# Shaping a nanobody against a DUF2384 domain-containing protein

The target is a DUF2384 domain-containing protein: MNGQSISDQTWAGVRAEFTLPSLELVRRRLSELMEDPEPVIRQLVRVFIDDGTFCPGFQFLSGGQLHPTVTGLFRRAMELDIPHNYFTTWMVTPSRDLAGSRPVDRLKTNPAPLHRALESFRWR

The starting nanobody, numbered sequentially like the target, is: QVQLQESGGGLVQPGGSLRLSCAASGYTISRYSSNWVRQAPGEGREWVSGIDGDTGRTYYADSVKGRFTIARDNVKNTLYLLMDSLKSDDTAVYYCARALFFSRILDSYDYWGQGTQVTVSS

This is the structural model for those sequences.
């Protein structure tokens, strides 16, 4: 595990734009919405802040479904050994590979450029 | 059946005030994020303000901060937007919308009201 931490300012920005519900709250709410929430729970993007686990709000669609572009990017990030917290930082940070856009602002578009940008992401 | 119905829009002069209401039915408003979104003529939808269901934390776009107040009455199951110091740029159709968790990304909203027109002109 690298020793670098992500700034409090980054998490404040995520909270202000999307919120960061705890994993415990997300599990409870998904269980109320669907009979078998485990397939969704297994795919959740997570961040680890202090002693807690949180789920960035940008991944949720209607009915408790996950945004398929976010889920696909997160799965690829895990294959690339990108740490959880750095994946979320990448999602909310302007990228030169996206002409200054943030990945989170491109979720309604063709996902191929997002995947290319993720492949070149340097988190160290 | 989940429904959201806005009301309280109208014609007002610059500097004036309005209170918008959004009556929620078919669900408990405090279990969801509630949001106001507006659409000016010929423009895309713009997020205005939100309130998180569980914490009650409020959020505002920079363009309305200090002038608008979002509020929620859990007994009446109703969302409000108190708009003060209105400007012509605030002219738009205002929608209330629901999300499972607070997000400024409009794709997160699963139910929308029909909208209420706010017109600010001298």
């Amino acid at each position: 595990m690298n020793g670098q931490s992500i700034s409090d300012q980054t998490w404040a920005g995520v909270r202000a734009e999307f919120t960061l519900p705890s994993l415990e709250l997300v599990r409870r709410r998904l269980s109320e919405l669907m009979e078998d929430p485990e397939p969704v729970i297994r795919q959740l993007v997570r961040v680890f802040i202090d002693d807690g686990t949180f789920c960035p709000g940008f991944q949720f669609l209607s009915g408790g479904q996950l945004h398929p572009t976010v889920t696909g990017l997160f799965r690829r990030a895990m294959e690339l050994d990108i740490p959880h917290n750095y994946f979320t930082t990448w999602m909310v940070t302007p990228s030169r590979d996206l002409a200054g856009s943030r990945p989170v602002d491109r979720l309604k578009t063709n996902p191929a450029p997002l995947h290319r940008a993720l492949e070149s992401f340097r988190w160290r | 059946q989940v429904q959201l119905q806005e009301s309280g829009g109208g014609l007002v002069q610059p500097g004036g005030s309005l209170r918008l209401s959004c009556a929620a039915s078919g669900y408990t408003i405090s279990r969801y994020s509630s949001n106001w979104v507006r659409q000016a003529p010929g423009e895309g939808r713009e997020w205005v303000s939100g309130i998180d269901g569980d914490t009650g934390r409020t959020y505002y776009a920079d363009s309305v901060k200090g002038r608008f107040t979002i509020a929620r009455d859990n007994v009446k199951n109703t969302l409000y937007l108190l708009m003060d110091s209105l400007k012509s740029d605030d002219t738009a159709v205002y929608y209330c919308a629901r999300a499972l968790f607070f997000s400024r990304i409009l794709d997160s909203y699963d139910y929308w009201g029909q909208g209420t027109q706010v017109t600010v002109s001298s």

Every structure and binding outcome here is a computed prediction, with no experimental measurement behind it.

## The hydrophobic side chains of CDR3

Suppose someone claims that changing the binder's Leu100 to Val makes a better binder than the starting design. Do you agree? You should disagree: it is predicted to bind worse. Leu100, in CDR3, rests against target Arg29 and Leu33, whereas valine touches Leu33 and Gly63. Binder Ser108 picks up target Leu61, but hydrogen bonds to the target backbone at Glu17 and Phe60 disappear, suggesting that the shorter side chain shifts the loop. The starting sequence remains our working design.

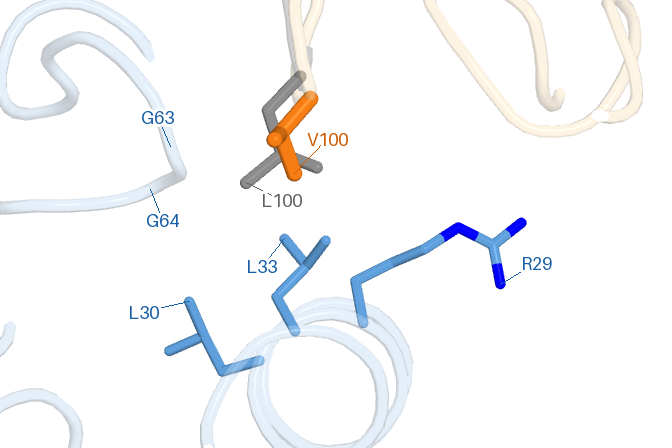
Leu100 to Val beside target Arg29, Leu33 and Gly63, with the old side chain gray, the new one orange and the target's residues blue. Only one of the repeated predictions is pictured each time, with dashes for its possible hydrogen bonds; some don't hold up in repeat predictions, and the text doesn't count them.

Is Leu100 to Gly, together with Ile105 to Val, an upgrade? No, it is a large predicted downgrade, with no reliable bound arrangement. The original residues cover target Arg29 and Leu33, and Phe18 and Phe58, respectively. Both replacements remove nonpolar surface, a plausible cause, though we cannot divide the blame.

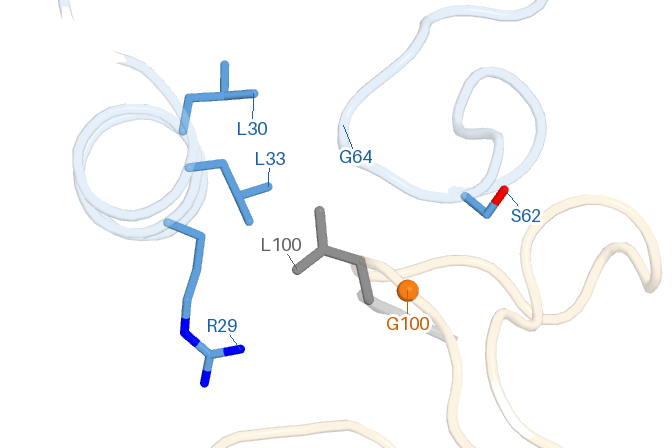
Leu100 to Gly, with target Arg29, Leu30 and Leu33.

Would you expect Ile105 to Leu to destabilise the complex? No, the complex is likely stabilised, and Leu105 enters the working design. Both isomers lie against target Phe18 and Phe58, so the contacts alone do not explain the gain. Leucine branches farther from the backbone and may fit those rings more comfortably.

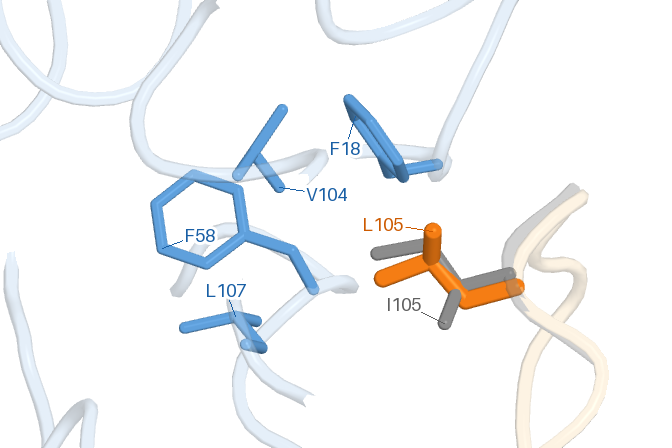
Ile105 to Leu among target Phe18, Phe58, Val104 and Leu107.

## CDR2 and the middle of CDR3

Does Asp54 to Glu, in CDR2, make the binder stick better? No, predicted binding stays roughly where it was, and we keep aspartate. Either residue touches target Leu25. The charge is unchanged, and the extra reach seems to find nothing useful.

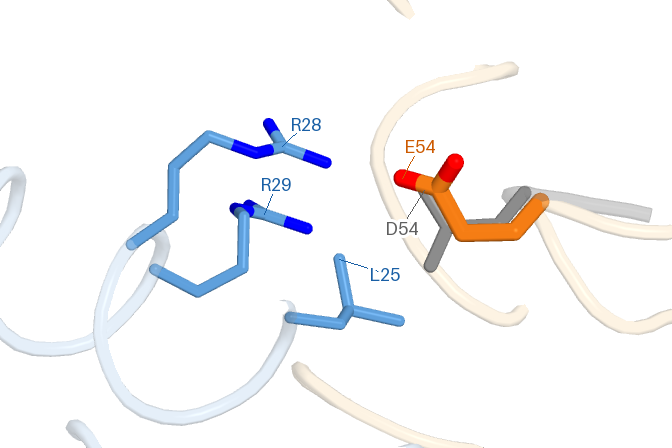
Asp54 to Glu near target Leu25, Arg28 and Arg29.

Can you tell whether Phe102 to Ile, with Leu105 to Ile, damages the interface? Yes, binding is expected to suffer badly, and no convincing complex emerges. In the working design, Phe102 spreads its ring across target Glu17, Phe18 and Thr19. Restoring Ile105 gives up our earlier gain, but the size of this loss suggests that trading a flat ring for a branched chain also hurts.

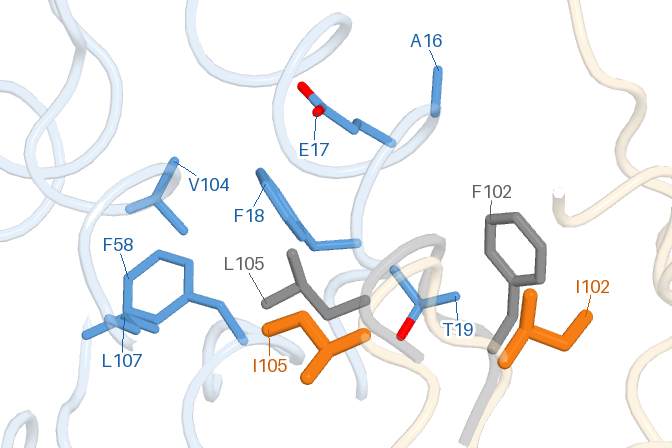
Phe102 to Ile and Leu105 to Ile, with target Glu17, Phe18, Thr19 and Phe58.

If we change Ser103 to Arg and Leu105 to Asn, does binding suffer? Yes, severely in the prediction, which cannot place the binder with confidence. Ser103 only grazes target Glu17, Phe18 and Gly57, and arginine may be too large there. Asparagine, meanwhile, puts a polar amide where leucine meets two aromatic rings. Either could be responsible.

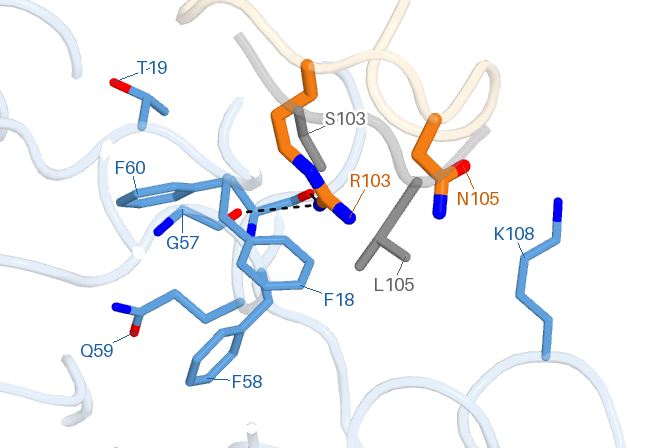
Ser103 to Arg and Leu105 to Asn near target Phe18, Gly57 and Phe58.

Here is a claim: Tyr59 to Ile plus Phe102 to Met beats the working design. Agree or disagree? Disagree; its computed binding is far worse, and its position on the target is uncertain. Tyr59 of CDR2 normally leans on target Ala16, next to the stretch that Phe102 covers. This round removes both rings from that segment, so their effects cannot be separated.

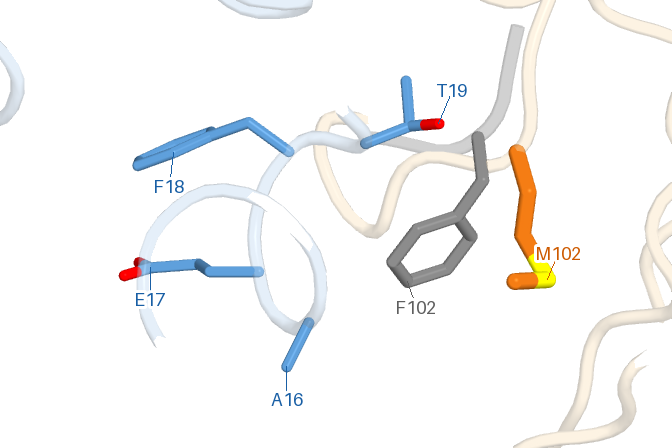
Phe102 to Met alongside target Ala16 through Thr19.

Would you call Phe102 to Arg with Ser103 to Leu an upgrade? No, it is modelled as a steep downgrade, without a dependable binding geometry. A flexible, charged chain replaces the ring beside target Phe18, while its small neighbour becomes bulky. Lost packing and new crowding are both possible explanations.

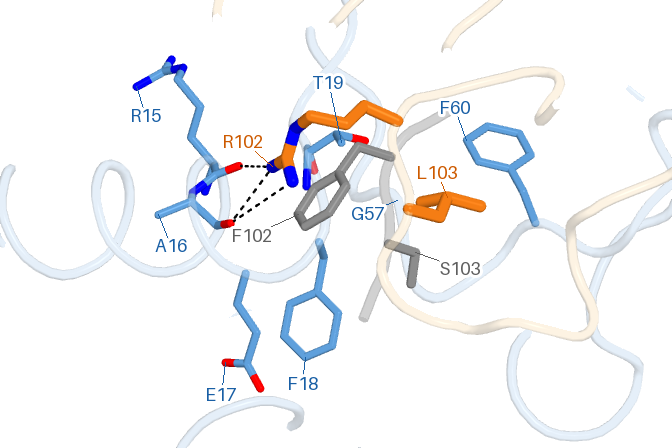
Phe102 to Arg and Ser103 to Leu, with target Glu17, Phe18, Thr19 and Gly57.

Should we expect Ser103 to His, by itself, to destabilise the complex? Yes, the complex is predicted to be less stable. Histidine sits more firmly on target Phe18 and Gly57 than serine does, and nearby binder residues gain a hydrogen bond to target Thr19 and contact with target Val104. However, binder Leu100 leaves target Arg29, and binder Ser108 loses its hydrogen bond to the target's Phe60 backbone. Filling one space may pull the rest of the loop out of position.

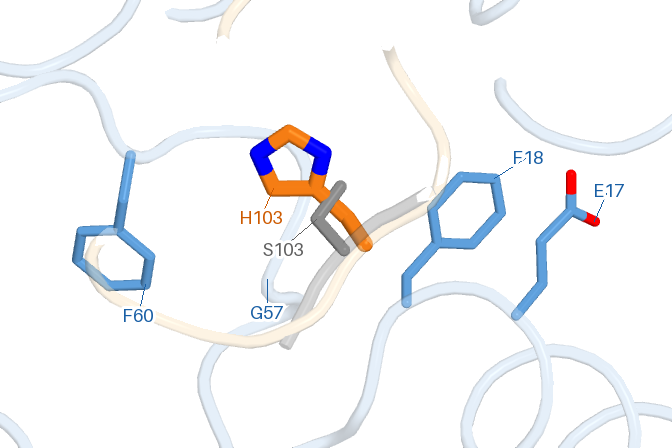
Ser103 to His beside target Glu17, Phe18, Gly57 and Phe60.

What is your view of Phe101 to Trp with Arg104 to Trp: does the binder hold on better? No, predicted binding is much worse, and no trustworthy pose remains. Phe101 nestles among target Pro21, Leu25, Val26, Arg29 and Phe60, a largely nonpolar pocket that may not admit a bigger ring. Binder Arg104 lies against target Glu17 and pairs with it backbone to backbone, which tryptophan could also disturb.

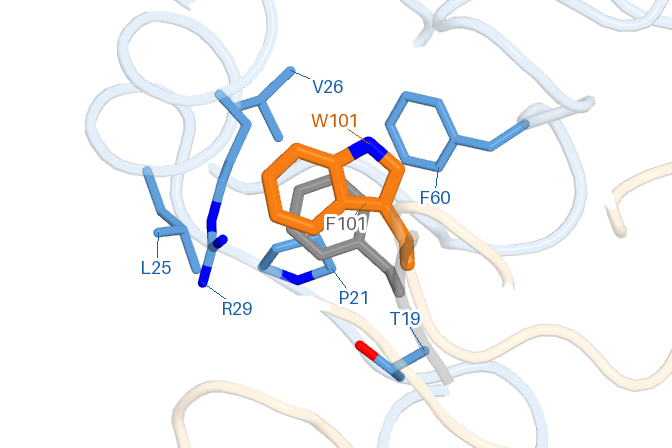
Phe101 to Trp among target Pro21, Leu25, Val26, Arg29 and Phe60.

Does Arg57 to Lys, in CDR2, harm the interface? No, binding is predicted to hold, and with no clear gain Arg57 stays. Arginine only brushes target Arg15 and Ala16, and lysine makes no lasting contact, although binder Ser103 settles onto target Phe18. A swap that preserves charge at the rim appears to matter little.

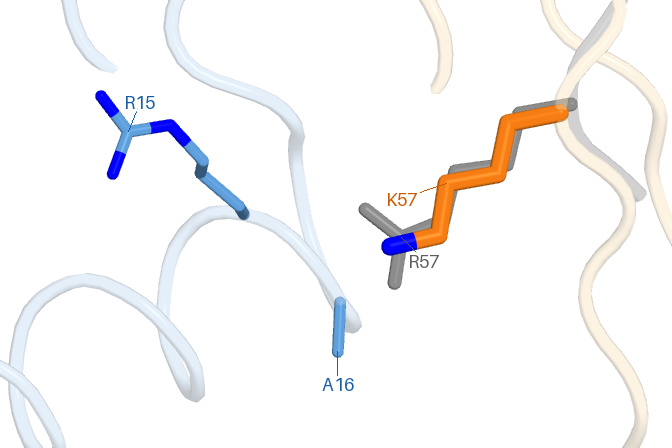
Arg57 to Lys near target Arg15 and Ala16.

## CDR1 and the flanks of CDR3

If Arg31 to Glu and Phe102 to Tyr are made together, will binding suffer? Yes, it is expected to weaken. Arg31, in CDR1, forms a salt bridge with target Glu32 while sitting near the positive charge of target Arg29. Glutamate keeps the backbone hydrogen bond to Arg29 and removes that repulsion, but forfeits the bridge. Tyrosine retains the contacts of Phe102, while binder Asp107 loses touch with target Lys108. The lost bridge is a tempting explanation, but the added hydroxyl may contribute too.

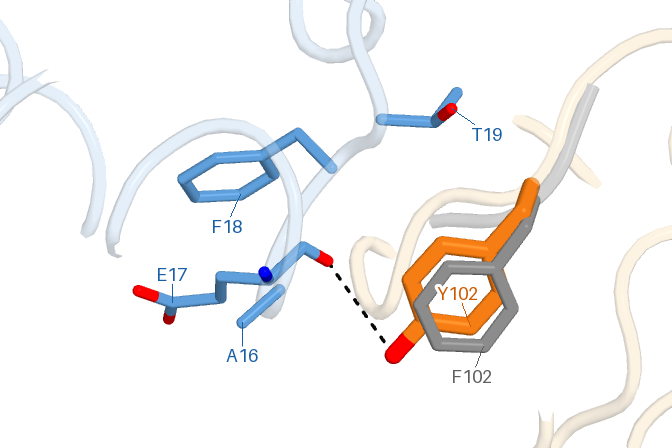
Phe102 to Tyr with target Ala16, Glu17, Phe18 and Thr19.

Someone proposes that Thr55 to Ser with Asp110 to Gln outperforms the working design. Do you agree? You should: it is predicted to bind better, and both replacements carry forward. Position 55, in CDR2, has no steady target contact either way. Asp110 simply touches target Ser62, whereas glutamine also reaches Leu61 and hydrogen bonds to the backbone of Ser62 and Gly63. Binder Arg98 gains hydrogen bonds to target Ser62, and binder Leu100 trades target Arg29 for Ser62. Closer engagement of this target loop may explain the pair's gain.

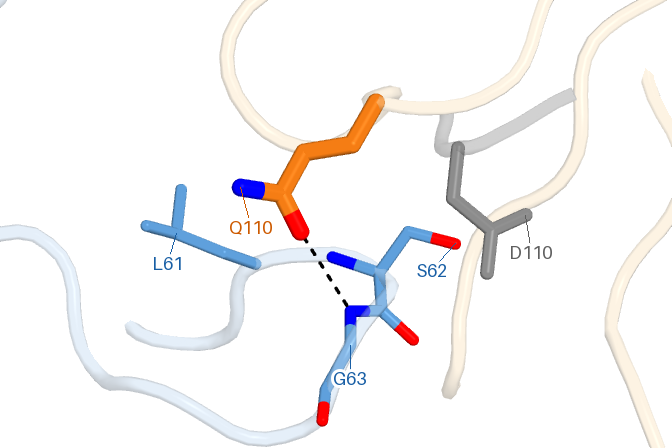
Asp110 to Gln beside target Leu61, Ser62 and Gly63.

Is Ser108 to Asn, combined with Gln110 to Gly, an upgrade? Yes, a predicted upgrade, and both join the working design. Before this round, Ser108 pairs with target Ser62 through their backbones. Asparagine instead hydrogen bonds to the backbone of target Phe58 and Phe60 and rests against Phe58, which binder Leu105 no longer touches. Glycine surrenders glutamine's hydrogen bonds and only skims Ser62. The new amide may outweigh that loss, or glycine's flexibility may help the loop settle.

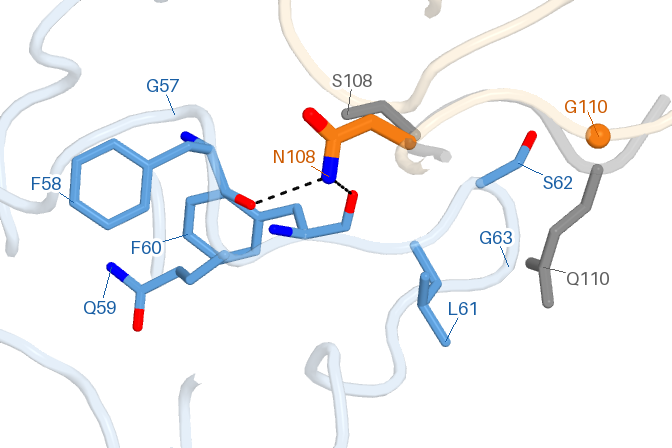
Ser108 to Asn and Gln110 to Gly along target Gly57 through Gly63.

## Around the target's Phe18 and Phe58

Would you expect Arg57 to Lys with Leu105 to Val to loosen the complex? Yes, its modelled stability falls. Neither residue at 57 holds the target steadily. Leu105 now touches target Phe18 and Val104, and valine reaches only Phe18. New hydrogen bonds to target His67 and Ser62 apparently do not compensate. Since Arg57 to Lys alone is about neutral in an earlier design, the shorter side chain at 105 is the likelier cause.

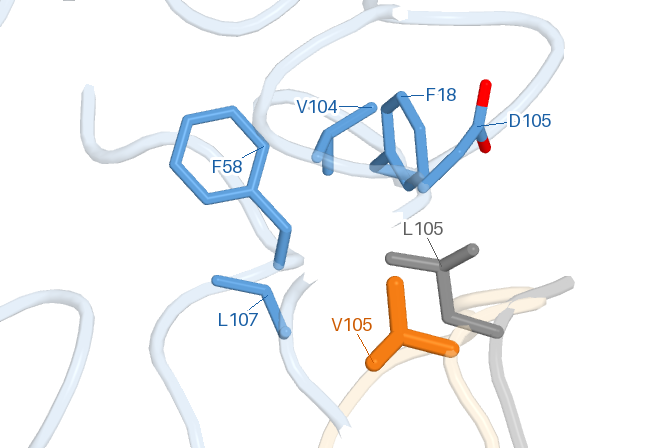
Leu105 to Val with target Phe18, Phe58 and Val104.

Do Arg98 to Lys and Asn108 to Asp give the binder a better grip? No, computed binding is far worse, with no credible placement on the target. Lysine has fewer hydrogen bond donors than arginine to offer target Ser62. Aspartate cannot donate to backbone carbonyls as asparagine can, which may matter at target Phe58 and Phe60. Either seemingly modest replacement could be costly.

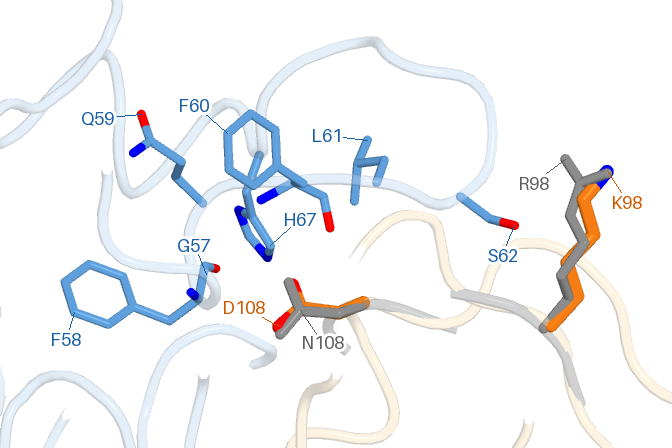
Asn108 to Asp and Arg98 to Lys, laid onto the working design's pose, with target Phe58, Phe60 and Ser62.

Can you say whether Leu105 to Trp with Tyr109 to Gln damages the interface? Yes, binding is predicted to suffer greatly, and the bound structure becomes doubtful. Tryptophan may overfill leucine's place by target Phe18 and Val104. Binder Tyr109 hardly reaches target Ser62, but its ring could support CDR3 itself, so we cannot single out either replacement.

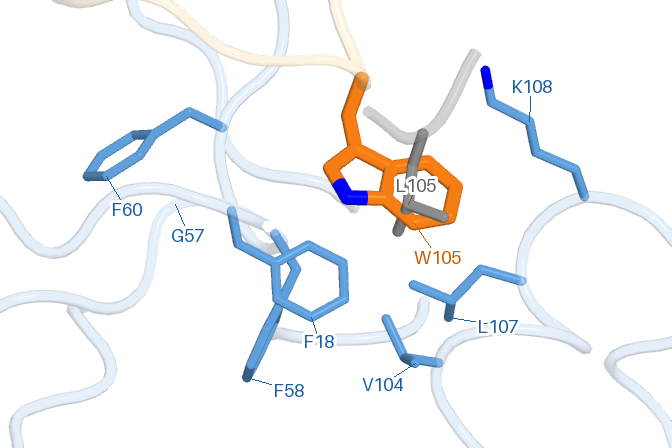
Leu105 to Trp among target Phe18, Phe58, Val104 and Leu107.

If Phe102 to Leu is the only replacement, does binding suffer? Yes, the predicted loss is large. Leucine touches target Thr19 and forms a backbone hydrogen bond with it, but loses the ring's contacts with Glu17 and Phe18. Binder Ser103 also leaves target Phe18, and some contacts with target Ser62 vanish. Salt bridges to target Arg28 and Lys108, and renewed contact between binder Leu105 and target Phe58, do not make up for it. This round isolates position 102 and suggests that being hydrophobic is not enough there.

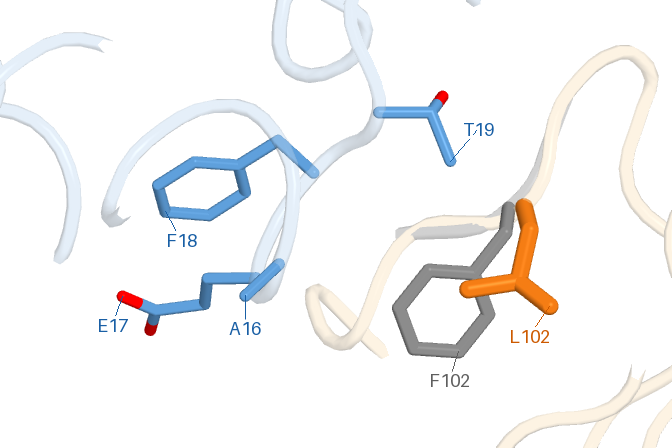
Phe102 to Leu beside target Glu17, Phe18 and Thr19.

## What this target wants from a binder

The best design carries Thr55 to Ser, Ile105 to Leu, Ser108 to Asn and Asp110 to Gly. It has a confidently modelled interface and is predicted to bind far better than the start.

Its sequence is: QVQLQESGGGLVQPGGSLRLSCAASGYTISRYSSNWVRQAPGEGREWVSGIDGDSGRTYYADSVKGRFTIARDNVKNTLYLLMDSLKSDDTAVYYCARALFFSRLLDNYGYWGQGTQVTVSS

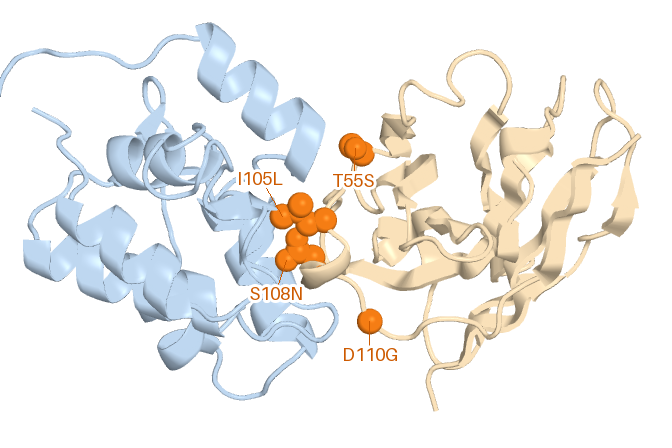
The whole final complex, with the target pale blue, the binder pale orange and the side chains that differ from the start as orange spheres.

The predictions favor a hydrophobic core in CDR3 with closely matched shapes. Phe101 occupies the pocket around target Leu25, Val26 and Phe60, and Phe102 lays an aromatic ring along target Glu17 to Thr19. Leucine is preferred at 100, beside target Leu33, and at 105, beside target Phe18 and Val104. Position 103 fares best as a small serine, while binder Arg104 pairs with the backbone of target Glu17.

Around that core, they favor hydrogen bonding side chains: Arg98 at target Ser62, and Asn108, introduced together with Gly110, at the backbone of target Phe58 and Phe60. The best design also retains the positive Arg31 opposite target Glu32. Conservative replacements at binder positions 54 and 57 make little predicted difference.

The predictions argue against removing the ring at 102, shortening 100 or 105, and enlarging 103. Tryptophan at 101, 104 or 105, asparagine at 105, lysine at 98 and aspartate at 108 also deserve caution, though each is tested only alongside another replacement. Extra contacts at the edges are not expected to repay a poorer fit in the core.